The starting design, a 73-residue minibinder, sat against a eukaryotic glucosamine 6-phosphate N-acetyltransferase by pairing one strand with a strand of the target and laying three helices over the neighbouring surface. All structures and outcomes described here were computed, and none was measured in an experiment.

Target sequence: MSKRSDTYKVAVIEDLDKRQIIATATLVVELKFIRGCAKCGHIEDVVVDSTYRGLRLGLRVIEALMAAAQELGCYKVILDCSEDNVPFYEKCGLTRKEVQMVKYL

Starting design: GKKKYKLYIYPDSRLRAFAKYAGMDVREFLKLVQRNIKALNALFRLMKEYEKNPEGIKKKIKEFFKALKKELQ

Binder Lys6, Tyr8 and Tyr10 formed backbone hydrogen bonds with target Glu14, Val12 and Val10, respectively. The binder's first two helices gathered around the target's own Tyr8, while the third covered target Ile21. Each variant was made from, and compared with, the best design so far, called the working design.

## Variant 1: Asp12Ile

Asp12, in the binder's first helix, formed a salt bridge with target Arg4, touched Thr7 and hydrogen-bonded to the backbone of target Tyr8. Isoleucine here was predicted to diminish binding greatly. It kept a backbone bond and rested against target Asp6 and Tyr8, but the salt bridge vanished and binder Leu15 and Arg16 lost contacts. The aspartate probably anchored this helix.

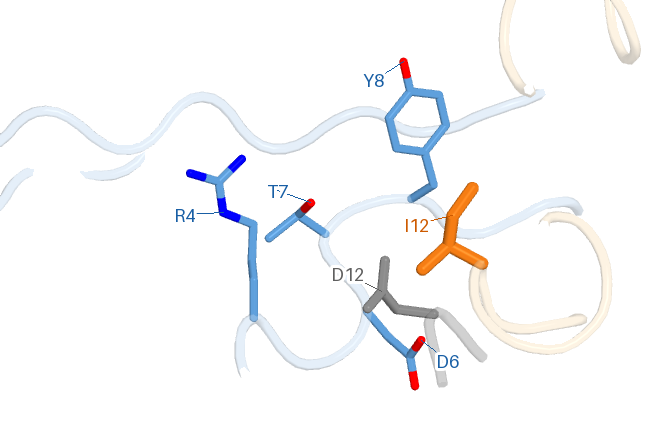
Asp12Ile, with the old side chain in gray, the new one in orange and target Arg4, Asp6, Thr7 and Tyr8 in blue. Each close-up shows one of several predicted models, with close polar atoms joined by dashes; some don't hold up in repeat predictions, and the text doesn't count them.

## Variant 2: Lys6Val

On the binder strand, Lys6 paired with target Glu14 and lay against Leu16. The mutation to valine was expected to reduce affinity. Both contacts survived, although binder Tyr5 parted from target Leu57, so the local contacts offered no clear explanation.

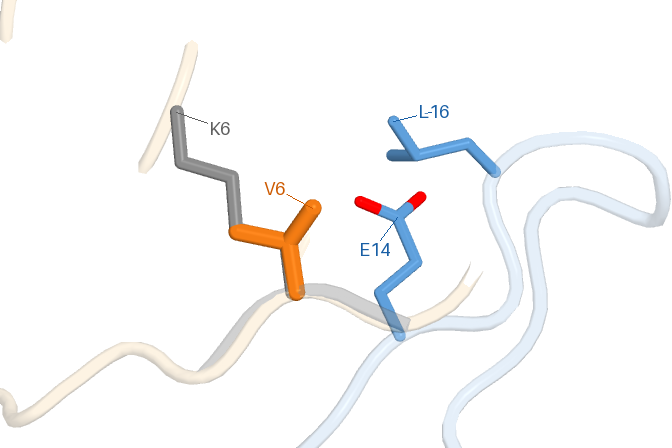
Lys6Val beside target Glu14 and Leu16.

## Variant 3: Leu7Pro

Binder Leu7 reached from the strand to target Ile13, Arg60, Val61 and Ala64. With proline in its place, predicted binding diminished. The ring missed Val61, and binder Lys4 and Lys6 lost their backbone bonds to the target. Proline's constrained backbone likely disturbed the strand pairing.

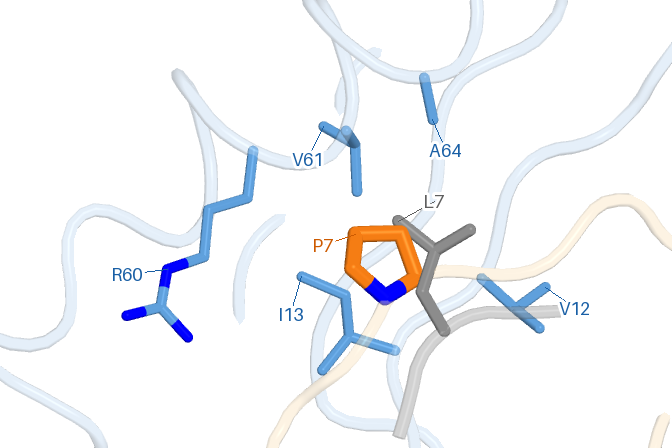
Leu7Pro among target Ile13, Arg60, Val61 and Ala64.

## Variant 4: Lys48Ile

Isoleucine replaced Lys48, which formed a salt bridge from the binder's third helix to target Glu14. A reduction in affinity was expected. The new side chain only grazed Glu14, suggesting that the charge pair had been useful.

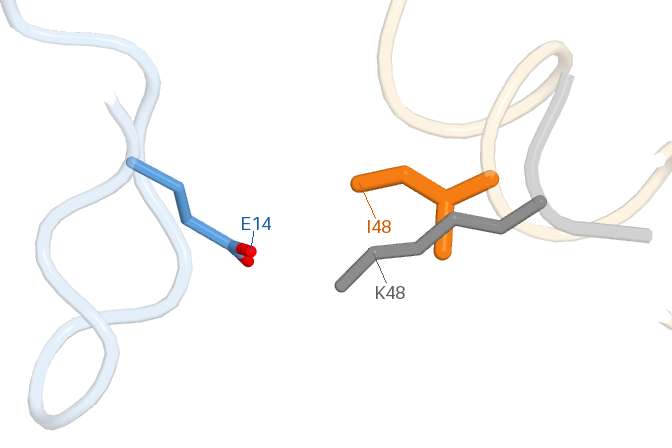
Lys48Ile near target Glu14.

## Variant 5: Lys6Phe

Binder Lys6, the partner of target Glu14 and Leu16, next became phenylalanine. This was predicted to diminish binding. The backbone bond and the Leu16 contact persisted, while binder Tyr5 again left target Leu57. The larger ring found no additional partner.

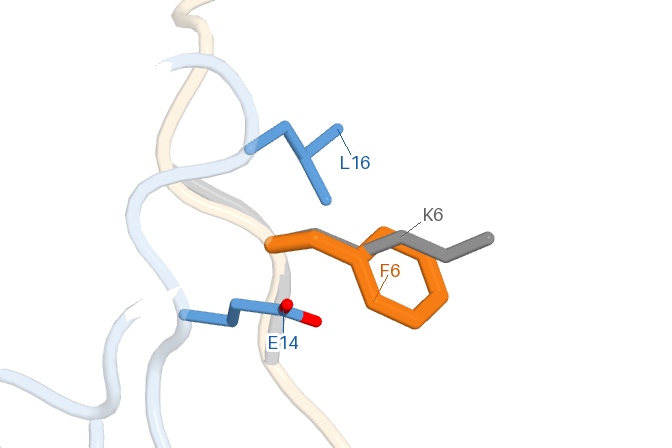
Lys6Phe alongside target Glu14 and Leu16.

## Variant 6: Arg16Asn

In the binder's first helix, Arg16 bonded to the backbone of target Asp6 and leaned on target Tyr8, while lying close to the similarly charged Arg4. Substituting asparagine was expected to reduce affinity. The shorter residue made no lasting contact with the target, so arginine's reach apparently outweighed any repulsion.

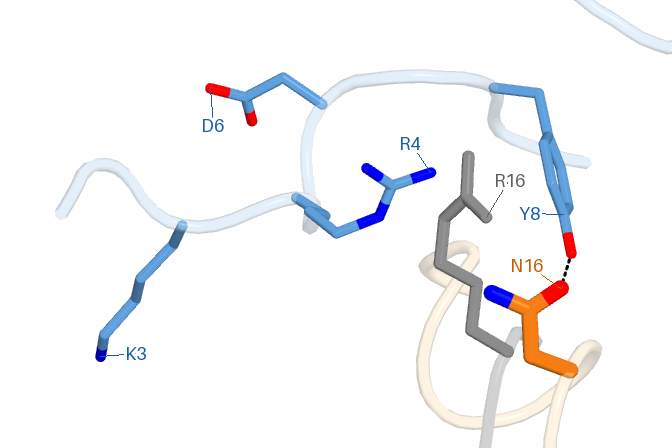
Arg16Asn with target Arg4, Asp6 and Tyr8.

## Variant 7: Leu40Phe

Leu40, in the binder's third helix, touched target Ile21 and Thr24. Phenylalanine diminished the predicted binding. It kept Thr24 but traded Ile21 for target Val10 and Val12, and binder Leu7 lost target Val61. The ring may have been too bulky for the existing fit.

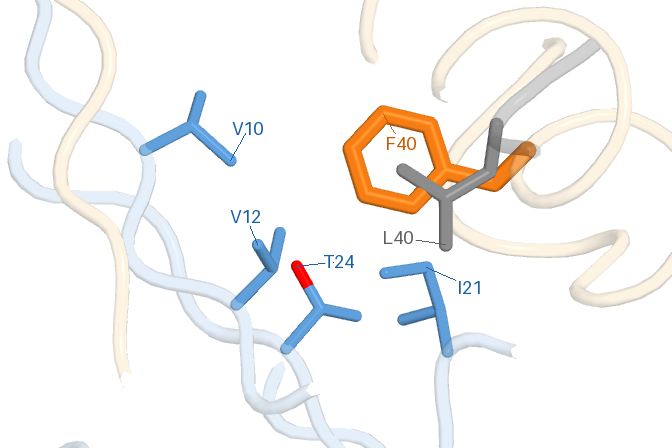
Leu40Phe among target Val10, Val12, Ile21 and Thr24.

## Variant 8: Lys6Leu

Leucine took the place of binder Lys6 opposite target Glu14 and Leu16. The mutation was expected to reduce affinity. Those contacts held, but binder Tyr8 lost its hydrogen bond to Glu14, and binder Tyr5 its contact with target Leu57. Three differently shaped hydrophobic residues had now fared alike, perhaps because lysine's charge suited the surroundings of the acidic Glu14.

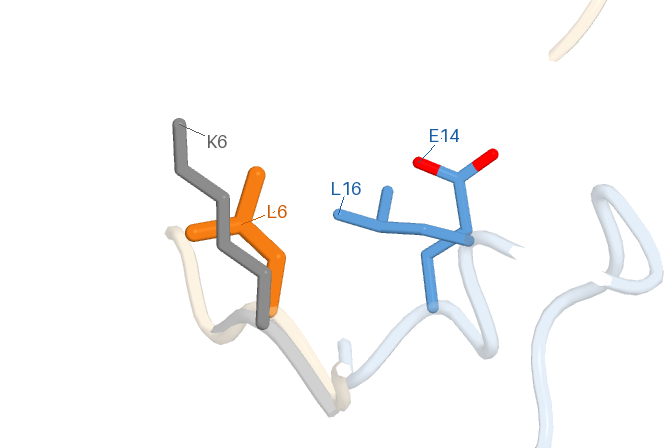
Lys6Leu next to target Glu14 and Leu16.

## Variant 9: Leu15Tyr

Leu15 of the binder's first helix lay across target Tyr8, Lys9 and Val10. Changing it to tyrosine was predicted to diminish binding. Of those three partners only Val10 remained, which suggested that the long, flat side chain followed the target strand less closely.

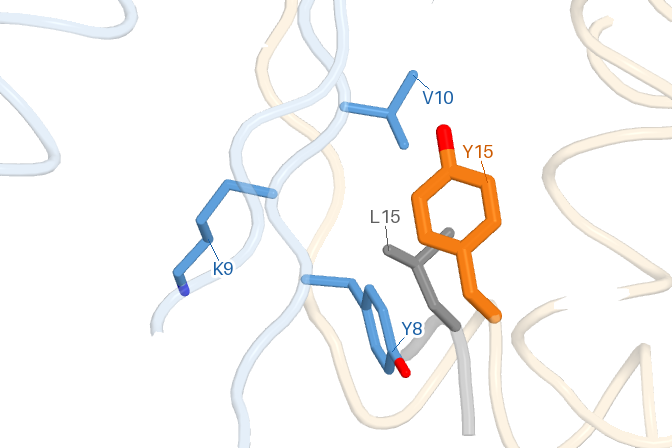
Leu15Tyr over target Tyr8, Lys9 and Val10.

## Variant 10: Gln34Arg

From the binder's second helix, Gln34 hydrogen-bonded to target Thr26 and touched Asp45. Expected affinity was reduced with arginine here. It formed a salt bridge with Asp45 but gave up the Thr26 bond, and the bridge between binder Asp12 and target Arg4 also disappeared. The new charge pair seemingly did not repay those losses.

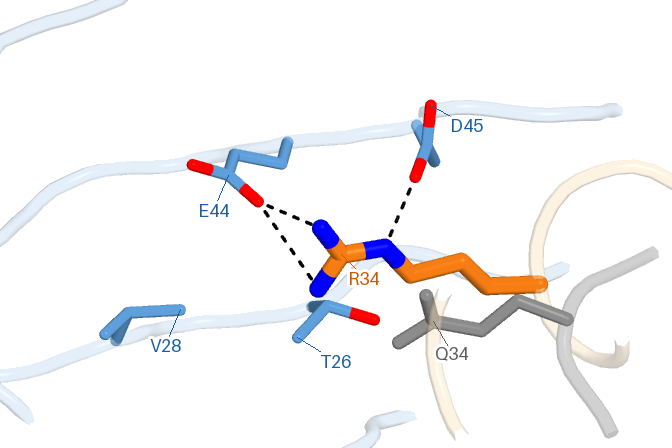
Gln34Arg facing target Thr26, Val28, Glu44 and Asp45.

## Variant 11: Tyr5Pro

Tyr5, in the loop before the binder strand, touched target Asp15, Ile22, Tyr52, Leu55 and Leu57, and its backbone bonded to Arg60. Proline was predicted to boost binding, and this variant replaced the starting sequence as the working design. Pro5 retained only Ile22, Leu57 and the Arg60 bond, while binder Lys3 settled against target Leu16. Since packing at the mutated position shrank, the benefit may have come from stiffening the entry to the strand.

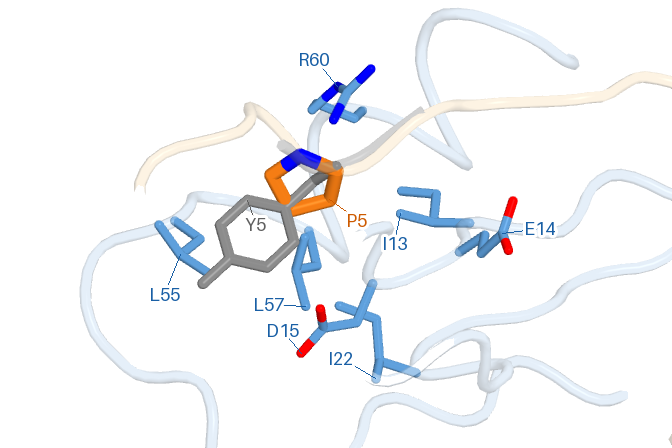
Tyr5Pro with target Asp15, Ile22, Leu55, Leu57 and Arg60.

## Variant 12: Asn41Arg

In the new working design, Asn41 of the third helix only brushed target Ile21. Arginine there was expected to reduce affinity sharply. It touched target Gln20 and Ile21, bonded to the Ile21 backbone and formed a salt bridge with Asp49, yet binder Pro5, Tyr10 and Phe44 each lost a contact. Accommodating the long side chain possibly strained the wider interface.

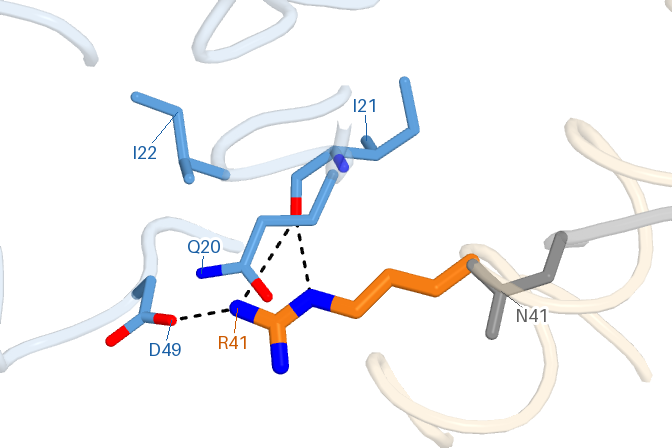
Asn41Arg near target Gln20, Ile21, Ile22 and Asp49.

## Variant 13: Ile9Val

Ile9, on the binder strand, rested against target Lys9 and Ala64. Trimming it to valine diminished predicted binding. Valine touched target Lys9 and Ala11 but not Ala64, and binder Leu7 lost target Val61, pointing to a looser hold on the target helix.

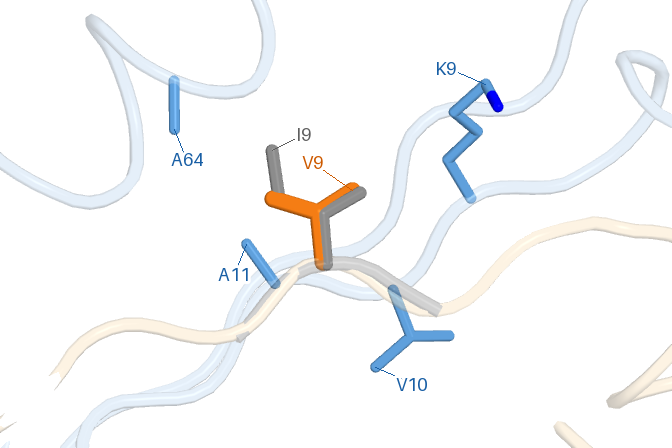
Ile9Val beside target Lys9, Val10, Ala11 and Ala64.

## Variant 14: Pro11Phe

Binder Pro11 linked the strand to the first helix and made only glancing contact with target Tyr8 and Lys9. Its mutation to phenylalanine was predicted to diminish binding substantially. The ring reached target Lys9, Ala11, Ala64 and Ala68, but the binder shifted, and its Pro5 left target Ile22 and Leu57. Proline had probably maintained a turn that kept the parts of the interface aligned.

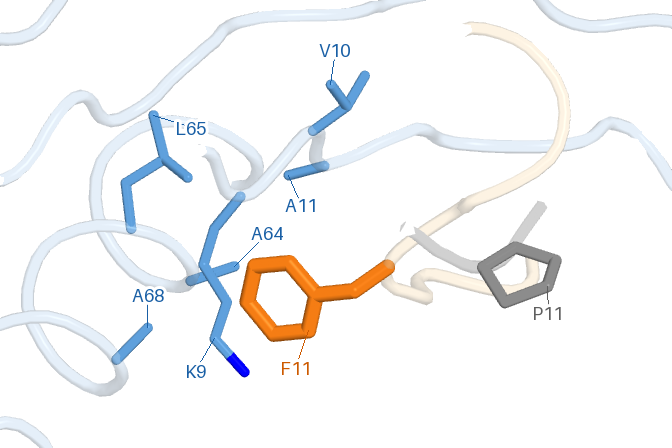
Pro11Phe near target Lys9, Ala11, Ala64 and Ala68, with the old binder overlaid on the new pose.

## Variant 15: Gly1Ala

Gly1, at the binder's amino terminus, scarcely met target Asp17. Alanine left the expected affinity essentially unchanged and was not kept. It had no stable target contact, as might be anticipated for a loose chain end.

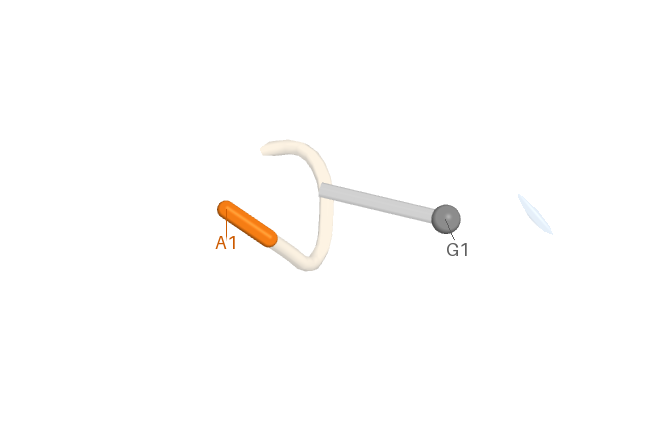
Gly1Ala, with the old binder overlaid on the new pose and no target residue near enough to draw.

## Variant 16: Tyr10Leu

Binder Tyr10 paired with the backbone of target Val10 and covered both Val10 and Val12. Leucine was expected to enhance affinity, and it joined Pro5 in the working design. It preserved those contacts, while binder Leu40 gained target Thr24 and binder Asn41 bonded to the backbone of target Ile21. The smaller side chain plausibly suited the two valines and let the third helix settle closer.

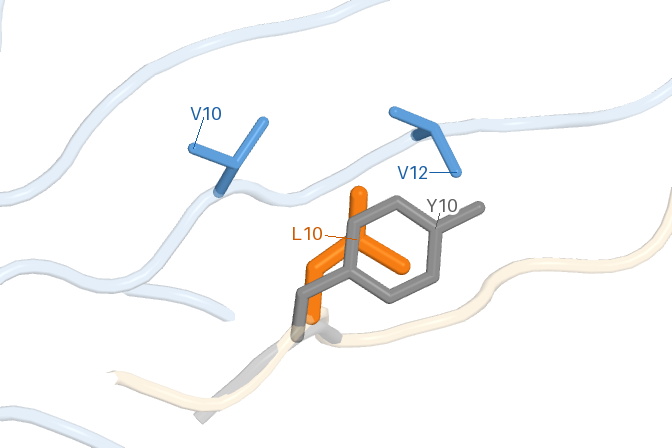
Tyr10Leu against target Val10 and Val12.

## Variant 17: Ile37Met

Ile37, in the binder's third helix, lay just within reach of target Ile21. With methionine, predicted binding stayed about the same, and the working design kept isoleucine. The longer chain made fuller contact with Ile21, but binder Lys3 lost a backbone bond to target Asp17, so the effects may have cancelled.

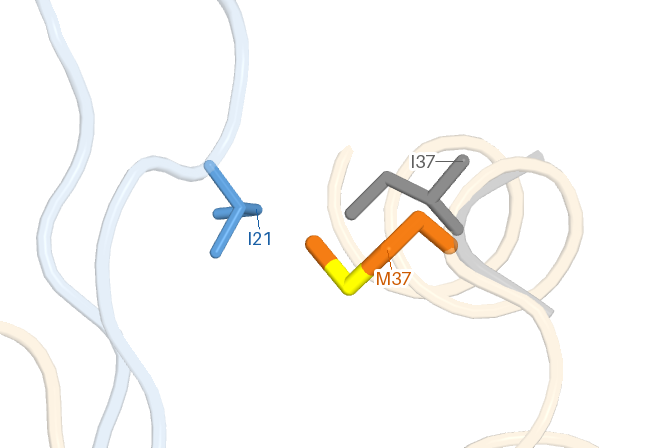
Ile37Met next to target Ile21.

## Variant 18: Ile9Phe

Phenylalanine replaced binder Ile9, which by now touched target Lys9 and Ala11. The change was expected to reduce affinity. The ring added target Ala64, Leu65 and Ala68, but binder Asp12 lost its bonds to the backbone of target Tyr8 and its contact with Thr7. The extra bulk seemed to pry that anchor loose.

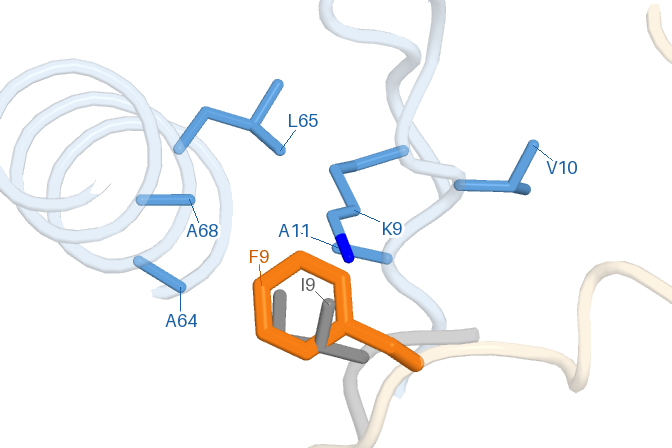
Ile9Phe among target Lys9, Ala11, Ala64, Leu65 and Ala68.

## Variant 19: Tyr8Leu

Midway along the strand, binder Tyr8 paired with and lay against target Val12, and also hydrogen-bonded to Glu14. Leucine was predicted to diminish binding severely. Only the backbone pairing remained, implying that tyrosine's combination of ring and hydroxyl mattered here.

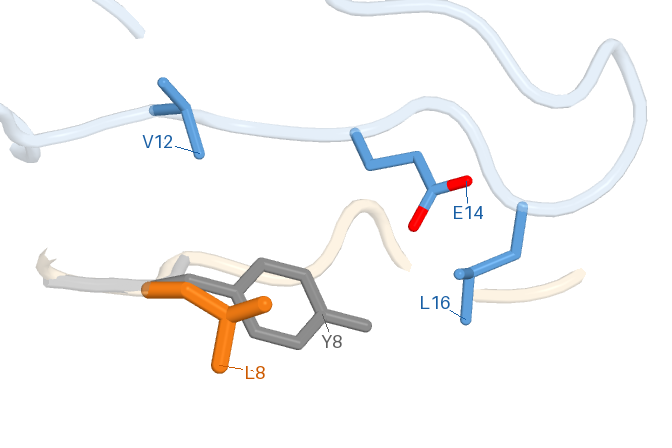
Tyr8Leu with target Val12, Glu14 and Leu16.

## The resulting design

The best design carried Tyr5Pro and Tyr10Leu, which together were predicted to boost binding greatly over the start.

Final design: GKKKPKLYILPDSRLRAFAKYAGMDVREFLKLVQRNIKALNALFRLMKEYEKNPEGIKKKIKEFFKALKKELQ

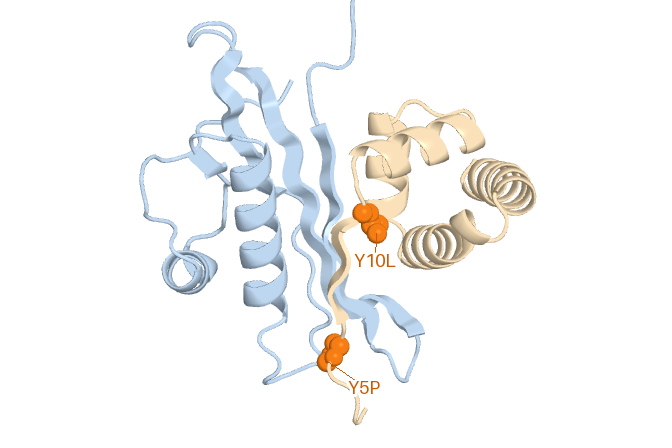
The final complex, with the target in pale blue, the binder in pale orange and the side chains from Tyr5Pro and Tyr10Leu as orange spheres.

The predictions favored a binder strand paired along target Val10 to Glu14, with proline flanking it at binder positions 5 and 11 but not interrupting it at 7. Within that strand, they preferred lysine to hydrophobic residues at 6, leucine at 7 against the target helix, tyrosine at 8 to reach target Glu14, and leucine at 10 over the target's valines. At binder position 9, isoleucine outdid both a smaller and a larger side chain.

In the binder helices, they favored leucine over aromatic rings at 15 and 40, along with specific polar links: Asp12 to target Arg4, Arg16 to the backbone of target Asp6, Gln34 to target Thr26 and Lys48 to target Glu14. The changes to avoid, by these predictions, were removing those links and adding bulk, such as phenylalanine at 9 or 11 or arginine at 41, that gained local contacts while costing established ones elsewhere.